# Mutating a nanobody against a zinc-ribbon protein

The target is a zinc-ribbon domain-containing protein from Ellagibacter isourolithinifaciens.

Target sequence: MLAGFNDLATTHPDIAAMWHPRMNKRLKPTSVQAISRKSVWWRGECGHVYQMAVRDRVRAKPGYCPYCSGRKRPERPIRLG

Starting nanobody, numbered sequentially along the chain: QVQLVESGGSLVQPGGSLRLSCAASGRTDSILVMGWFRQAPGKEREFVAAITVYFGRINYADSAKGRFTLSRDNTKNTVYLQMNSLKPDDTAVYYCAALIPYGDKGRYGEGIYWGQGTQVTVSS

Backbone model:
Amino acid sequence: MLAGFNDLATTHPDIAAMWHPRMNKRLKPTSVQAISRKSVWWRGECGHVYQMAVRDRVRAKPGYCPYCSGRKRPERPIRLG
Amino acid sequence: QVQLVESGGSLVQPGGSLRLSCAASGRTDSILVMGWFRQAPGKEREFVAAITVYFGRINYADSAKGRFTLSRDNTKNTVYLQMNSLKPDDTAVYYCAALIPYGDKGRYGEGIYWGQGTQVTVSS
Repeated sequence: MLAGFNDLATTHPDIAAMWHPRMNKRLKPTSVQAISRKSVWWRGECGHVYQMAVRDRVRAKPGYCPYCSGRKRPERPIRLG
Repeated sequence: QVQLVESGGSLVQPGGSLRLSCAASGRTDSILVMGWFRQAPGKEREFVAAITVYFGRINYADSAKGRFTLSRDNTKNTVYLQMNSLKPDDTAVYYCAALIPYGDKGRYGEGIYWGQGTQVTVSS
């Protein structure tokens, strides 16, 4: 892993933007690759906080959220969704 | 199947400037990141700078910030490293690198292609 070159923050900045700012302790988007199996905390655009492996978050649809998909719809311009 | 050809390495005086080029050829449409690394004798290869192809985000190592500028010519798949205020500590073989994702089972995830290297020597 070559930080600044092949890390998640470099290769997938849109995914890295969902990284939870405080719940991942010392783990940063610059310390993992997109293929990492590490389970980390995310904060989606919907505002929900959840754990998910990095590689699974990369493969999931950008709007995917375990809470929205199981209980609530993803945020949209019209919440009737 | 990407080939990288560096050029521009030379002998320069301290405080001088030098511009390195790296031209990519082959299947360049899959390149995600291009960048520069360097290796001084007896040291490990270290990151210098990288640019993301699609977003144009540039990362610099602390040793390069303020002195080196990375740029990319989108029409020619070429990256340039402008090196100013060169110091003897910048003496190294400079390697171009390109990152190409492999969409397979993830054990390797991504392929890194390296150029042959170009020697930069900063000496009085």

All structures and binding effects described here are computed, and none is measured.

## CDR3 and its neighbors

The first variant carries G103Y in the nanobody's CDR3, where the glycine makes no lasting contact with the target. Predicted affinity is higher, and the variant becomes the parent sequence, the basis for further mutation. Y103 makes no lasting contact either, so the interface offers no explanation. Replacing a flexible glycine may steady the loop.

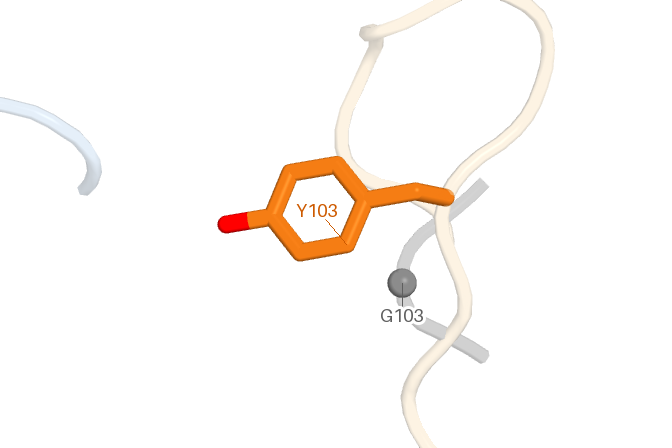
G103Y, with no target residue near enough to draw; close-ups show the old side chain in gray, the new one in orange and target residues in blue. In every panel, a dashed line is a polar contact in that particular model; a bond that most other predictions lack is treated as absent in the text.

A50W in CDR2 and L99F in CDR3 enlarge two side chains that lie against target F5, with L99 also touching target N6. The variant is a much poorer predicted binder and is dropped. It has no reliable modelled placement on the target. Crowding around F5 is a likely cause, though either mutation could be responsible.

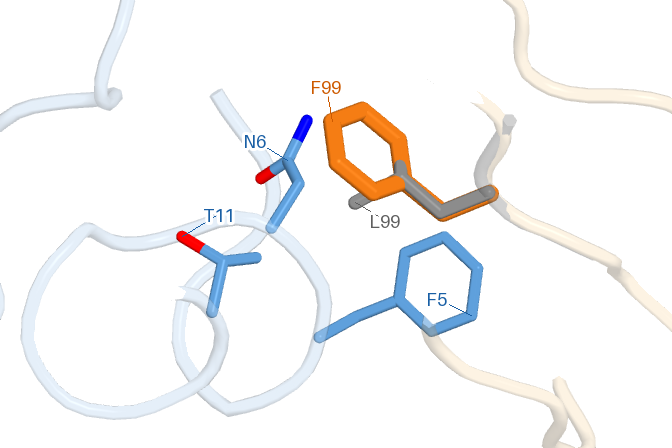
L99F with target F5, N6 and T11, shown with the variant superimposed on the parent's pose.

Y108E replaces a CDR3 tyrosine that rests against target I35. This variant comes out behind in the prediction, so the tyrosine stays. E108 only grazes target R59, and nanobody F47 loses its contact with target F5. A charged carboxylate is probably a poor substitute for an aromatic ring beside the nonpolar I35.

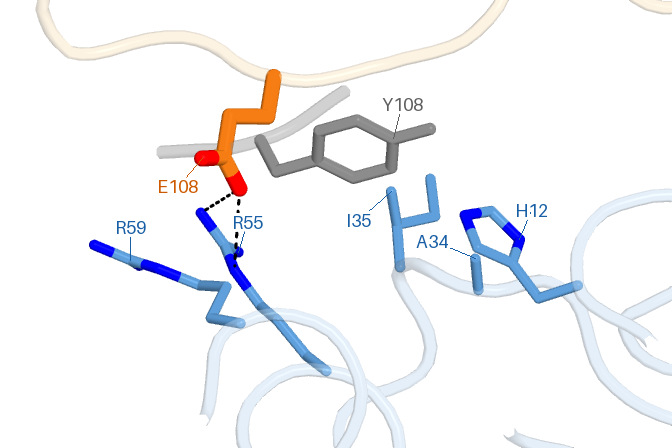
Y108E among target H12, A34, I35, R55 and R59.

The next variant pairs F55Y, at a CDR2 ring that leans on target P13, with G106R, at a CDR3 glycine with no persistent target contact. Predicted binding is essentially unchanged, and the parent sequence is retained. Y55 keeps the P13 contact. The backbone of R106 forms a hydrogen bond with target R59, but the two positive side chains lie close together, and their repulsion may cancel the benefit.

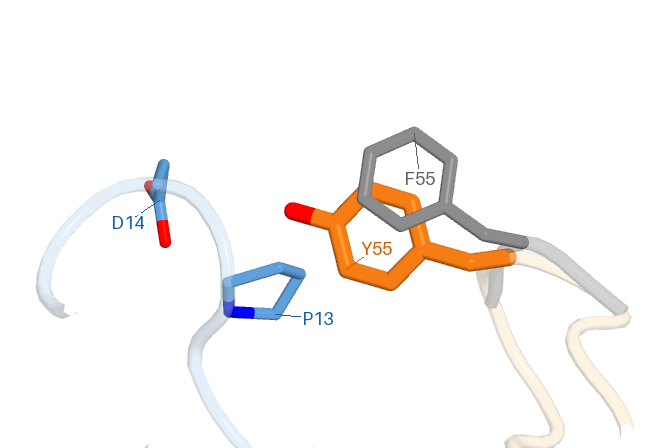
F55Y beside target P13 and D14.

E110N shortens and neutralizes a CDR3 side chain that brushes target N6, T11, H12, Q33, A34 and I35. The variant is predicted to bind worse and is set aside. N110 holds no stable contact with the target, which suggests that glutamate's reach or charge is useful even where its contacts are light.

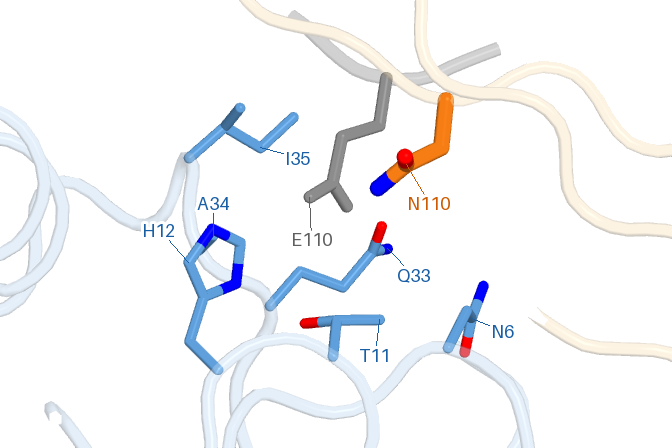
E110N near target N6, T11, H12, Q33, A34 and I35.

## The surface around target F5 and T10

In CDR1, V33 sits against target F5, and V33T exchanges one of its methyl groups for a hydroxyl. Predicted affinity is lower, so valine remains. T33 still touches F5 and adds a hydrogen bond to its backbone. That bond may not repay the cost of taking a hydroxyl out of water and placing it beside a nonpolar ring.

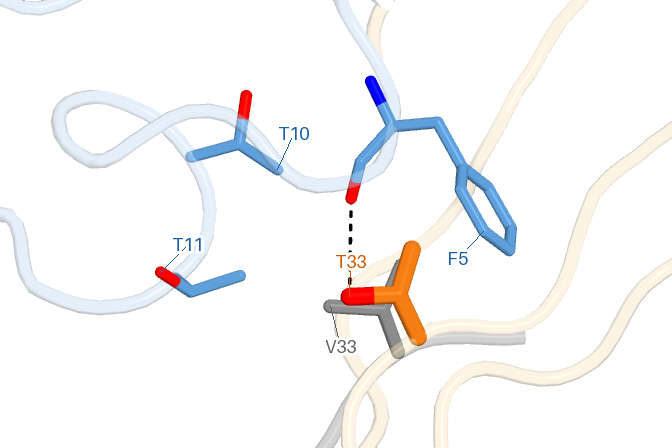
V33T with target F5, T10 and T11.

A50F, made alone, puts a phenyl ring where the nanobody's small alanine meets target F5. Predicted binding is far weaker, and the mutation is discarded. The model finds no convincing arrangement for the complex. Together with the earlier variant containing A50W, this suggests that position 50 must stay small to leave room for the target's own ring.

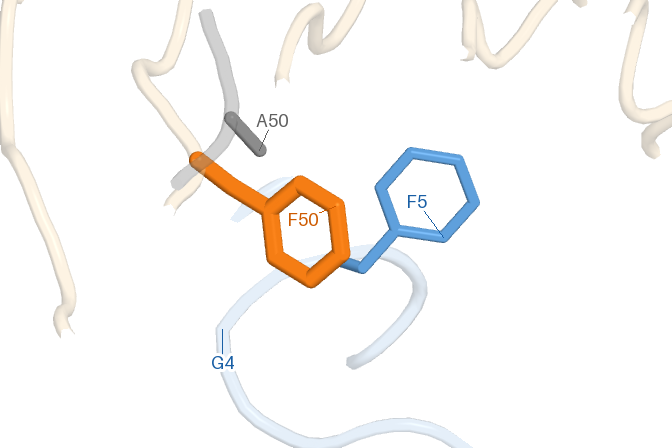
A50F next to target G4 and F5.

V33Y returns to the CDR1 valine that touches target F5, this time with an aromatic side chain. The variant falls far behind in the prediction and is not kept. Its position on the target is uncertain, so no new contacts can be assigned. Tyrosine is probably too bulky here, while the threonine result suggests that polarity is also unwelcome.

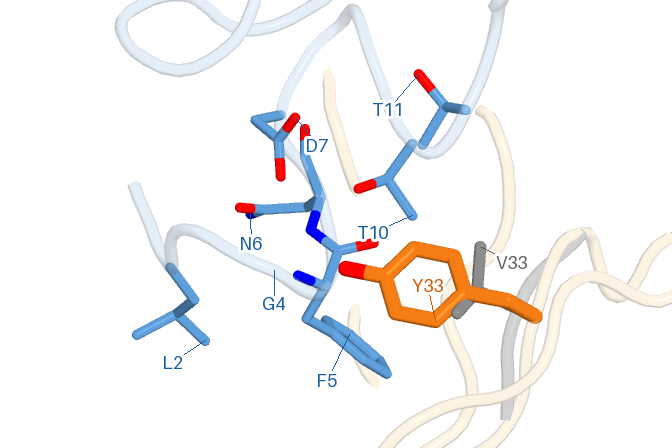
V33Y overlaid on the parent's pose, with target residues including F5, N6, T10 and T11.

R57M removes a CDR2 arginine that hydrogen-bonds to the backbone of target A9. Predicted affinity stays about level, and the parent sequence keeps R57. Methionine gives up the hydrogen bond and settles against target T10. The two interactions appear to be of similar value, so this position seems not to need a charge.

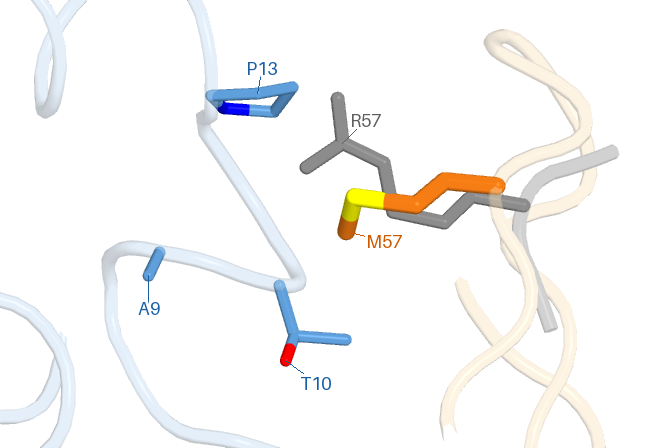
R57M near target A9, T10 and P13.

L99K puts a positive charge in place of the CDR3 leucine that contacts target F5 and N6. The result is a far poorer predicted binder, and leucine is retained. No dependable pose emerges. Lysine would probably have to bury its charge beside F5 without a partner to compensate.

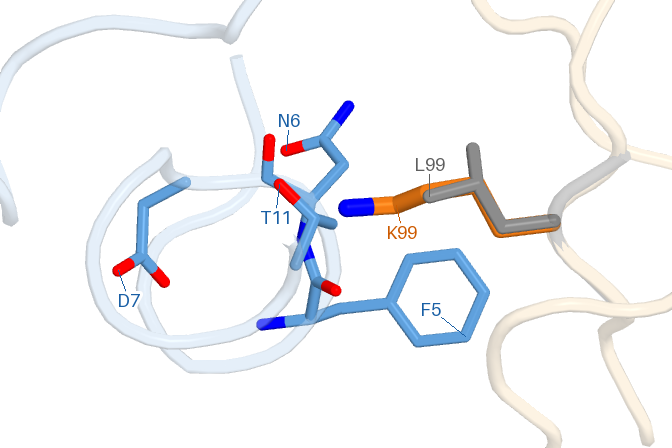
L99K superimposed on the parent's pose, with target F5, N6, D7 and T11.

Three mutations then come together: V33Q and G35M in CDR1, and A98L in CDR3. V33 lies against target F5, while G35 and A98 only skim it. The variant is predicted to bind much worse and is abandoned. The model cannot place it with confidence. All three replacements add bulk near F5, so overfilling is plausible, but the loss cannot be assigned to any one of them.

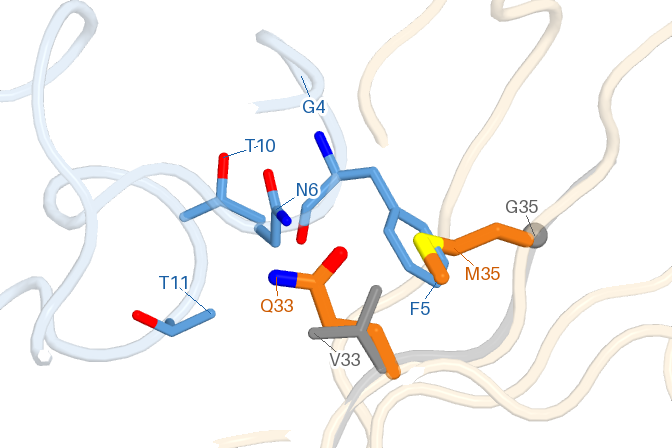
V33Q and G35M overlaid on the parent's pose, with target G4, F5, N6, T10 and T11.

G106S, G109D and I112T all make CDR3 more polar. G106 has no regular target contact, G109 grazes target I35, and I112 rests on target F5. The variant comes out roughly even in the prediction, leaving the parent sequence in place. T112 still meets F5, D109 still grazes I35, and S106 lightly touches target R59. Elsewhere, nanobody E110 moves against target I35, while F55 loses target P13. These shifts may offset each other, and position 112 seems to tolerate some polarity in this combination.

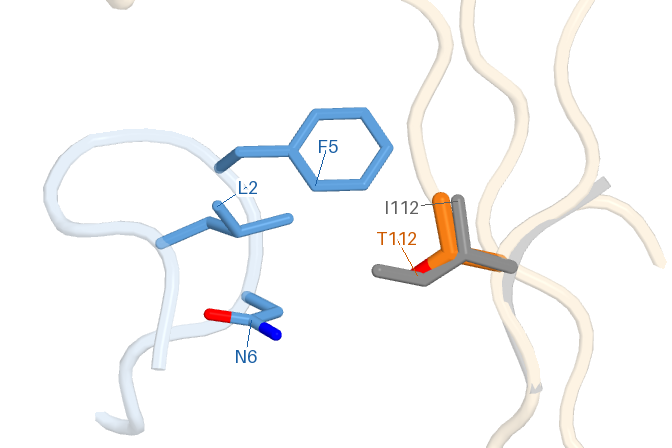
I112T with target L2, F5 and N6.

G35Y introduces a large ring at the nanobody glycine that just reaches target F5. Predicted affinity is much lower, so glycine stays. As with the variant containing G35M, the model yields no trustworthy complex. The absence of a side chain here probably provides space that F5 needs.

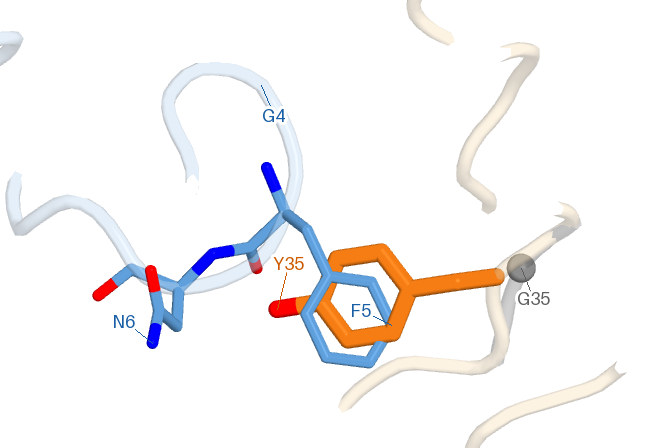
G35Y placed on the parent's pose, with target G4, F5 and N6.

## CDR2 and CDR3 beside target T10 to D14

T52N and F55Y alter CDR2, where T52 touches target T10 and F55 lies on target P13. Predicted binding is stronger, and both mutations join G103Y in the parent sequence. N52 hydrogen-bonds to the backbone of target T10 and T11. Y55 keeps P13 and adds both packing and a hydrogen bond with target D14, while nanobody L32 gains contact with target T11. These polar groups appear to find well-placed partners. F55Y made no D14 bond when paired with G106R, so N52 may help position it, but neither mutation is tested alone.

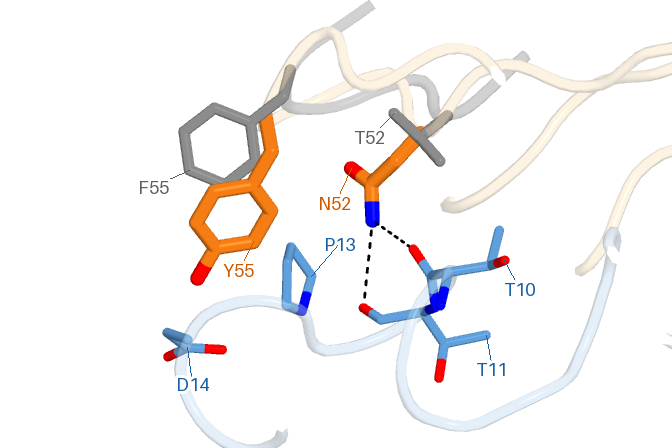
T52N and F55Y with target T10, T11, P13 and D14.

D29S, R57I and L99V make one change in each CDR. D29 has no lasting target contact, R57 lies against target A9 and bonds to its backbone, and L99 touches target F5 and N6. The variant is a better predicted binder and becomes the parent sequence. S29 also lacks a lasting contact, I57 only brushes target P13, and V99 preserves the F5 and N6 contacts. Elsewhere, nanobody N59 closes against target G4 and Y108 gains a hydrogen bond to target H12, while L32 loses target T11. The smaller, still nonpolar valine may let the surfaces settle together, although the gain belongs to the three mutations as a group.

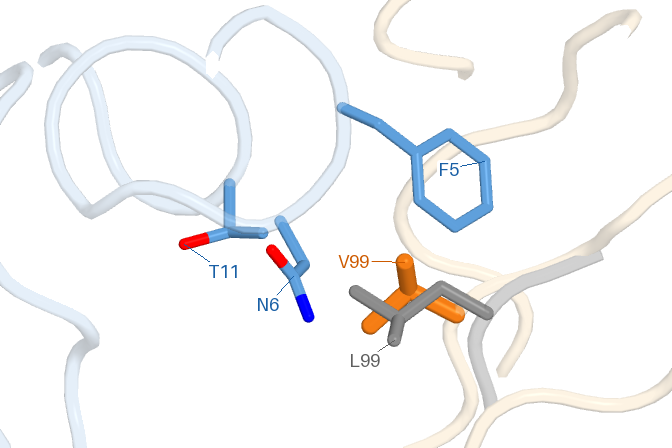
L99V beside target F5, N6 and T11.

K105R, Y108E and E110Q are all in CDR3. K105 makes no sustained target contact, Y108 bonds to target H12 and lies against target I35 and V58, and E110 lightly touches target N6, T11, H12 and Q33 to I35. The variant is predicted to bind worse and is not carried forward. R105 finds no partner, and Q110 keeps the light contacts except for I35. E108 forms a salt bridge with target R59 but gives up the tyrosine's interactions. Given the earlier result for Y108E alone, losing the ring probably contributes, and removing the charge at 110 may too.

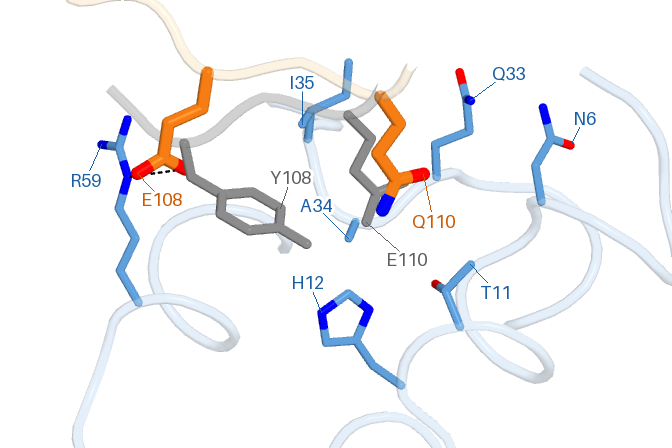
E110Q and Y108E with target residues including H12, I35 and R59.

## What the target asks of a binder

The best design carries D29S, T52N, F55Y, R57I, L99V and G103Y. Its predicted affinity is much higher than that of the starting nanobody, and its interface is modelled with confidence.

Final sequence: QVQLVESGGSLVQPGGSLRLSCAASGRTSSILVMGWFRQAPGKEREFVAAINVYYGIINYADSAKGRFTLSRDNTKNTVYLQMNSLKPDDTAVYYCAAVIPYYDKGRYGEGIYWGQGTQVTVSS

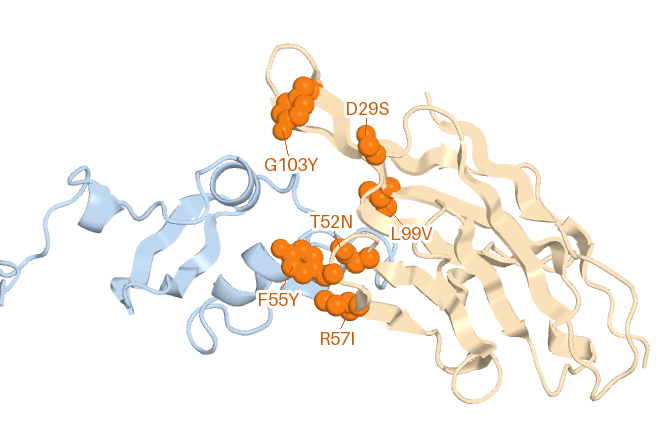
The final complex, with the target in pale blue, the nanobody in pale orange and side chains that differ from the start as orange spheres.

The predictions favor a roomy, largely nonpolar pocket for target F5, lined by nanobody V33, F37, F47, A50, A97, V99 and I112, with F37 and W114 covering target L2. They favor glycine at nanobody position 35, alanine at 50, and modest aliphatic side chains at 33 and 99.

Around the pocket, the favored design uses neutral hydrogen-bonding side chains: nanobody N52 for the backbone of target T10 and T11, and N59 for target G4 and T10. Tyrosines combine packing with hydrogen bonds, Y55 at target P13 and D14, and Y108 at target H12, I35 and V58. Nanobody E110 and Y103 are also favored despite little or no contact, while position 57 accepts varied side chains.

Above all, the predictions argue against added bulk or charge in the F5 pocket. They also disfavor giving up nonpolar character at nanobody positions 33 and 108, even in exchange for a new hydrogen bond or salt bridge.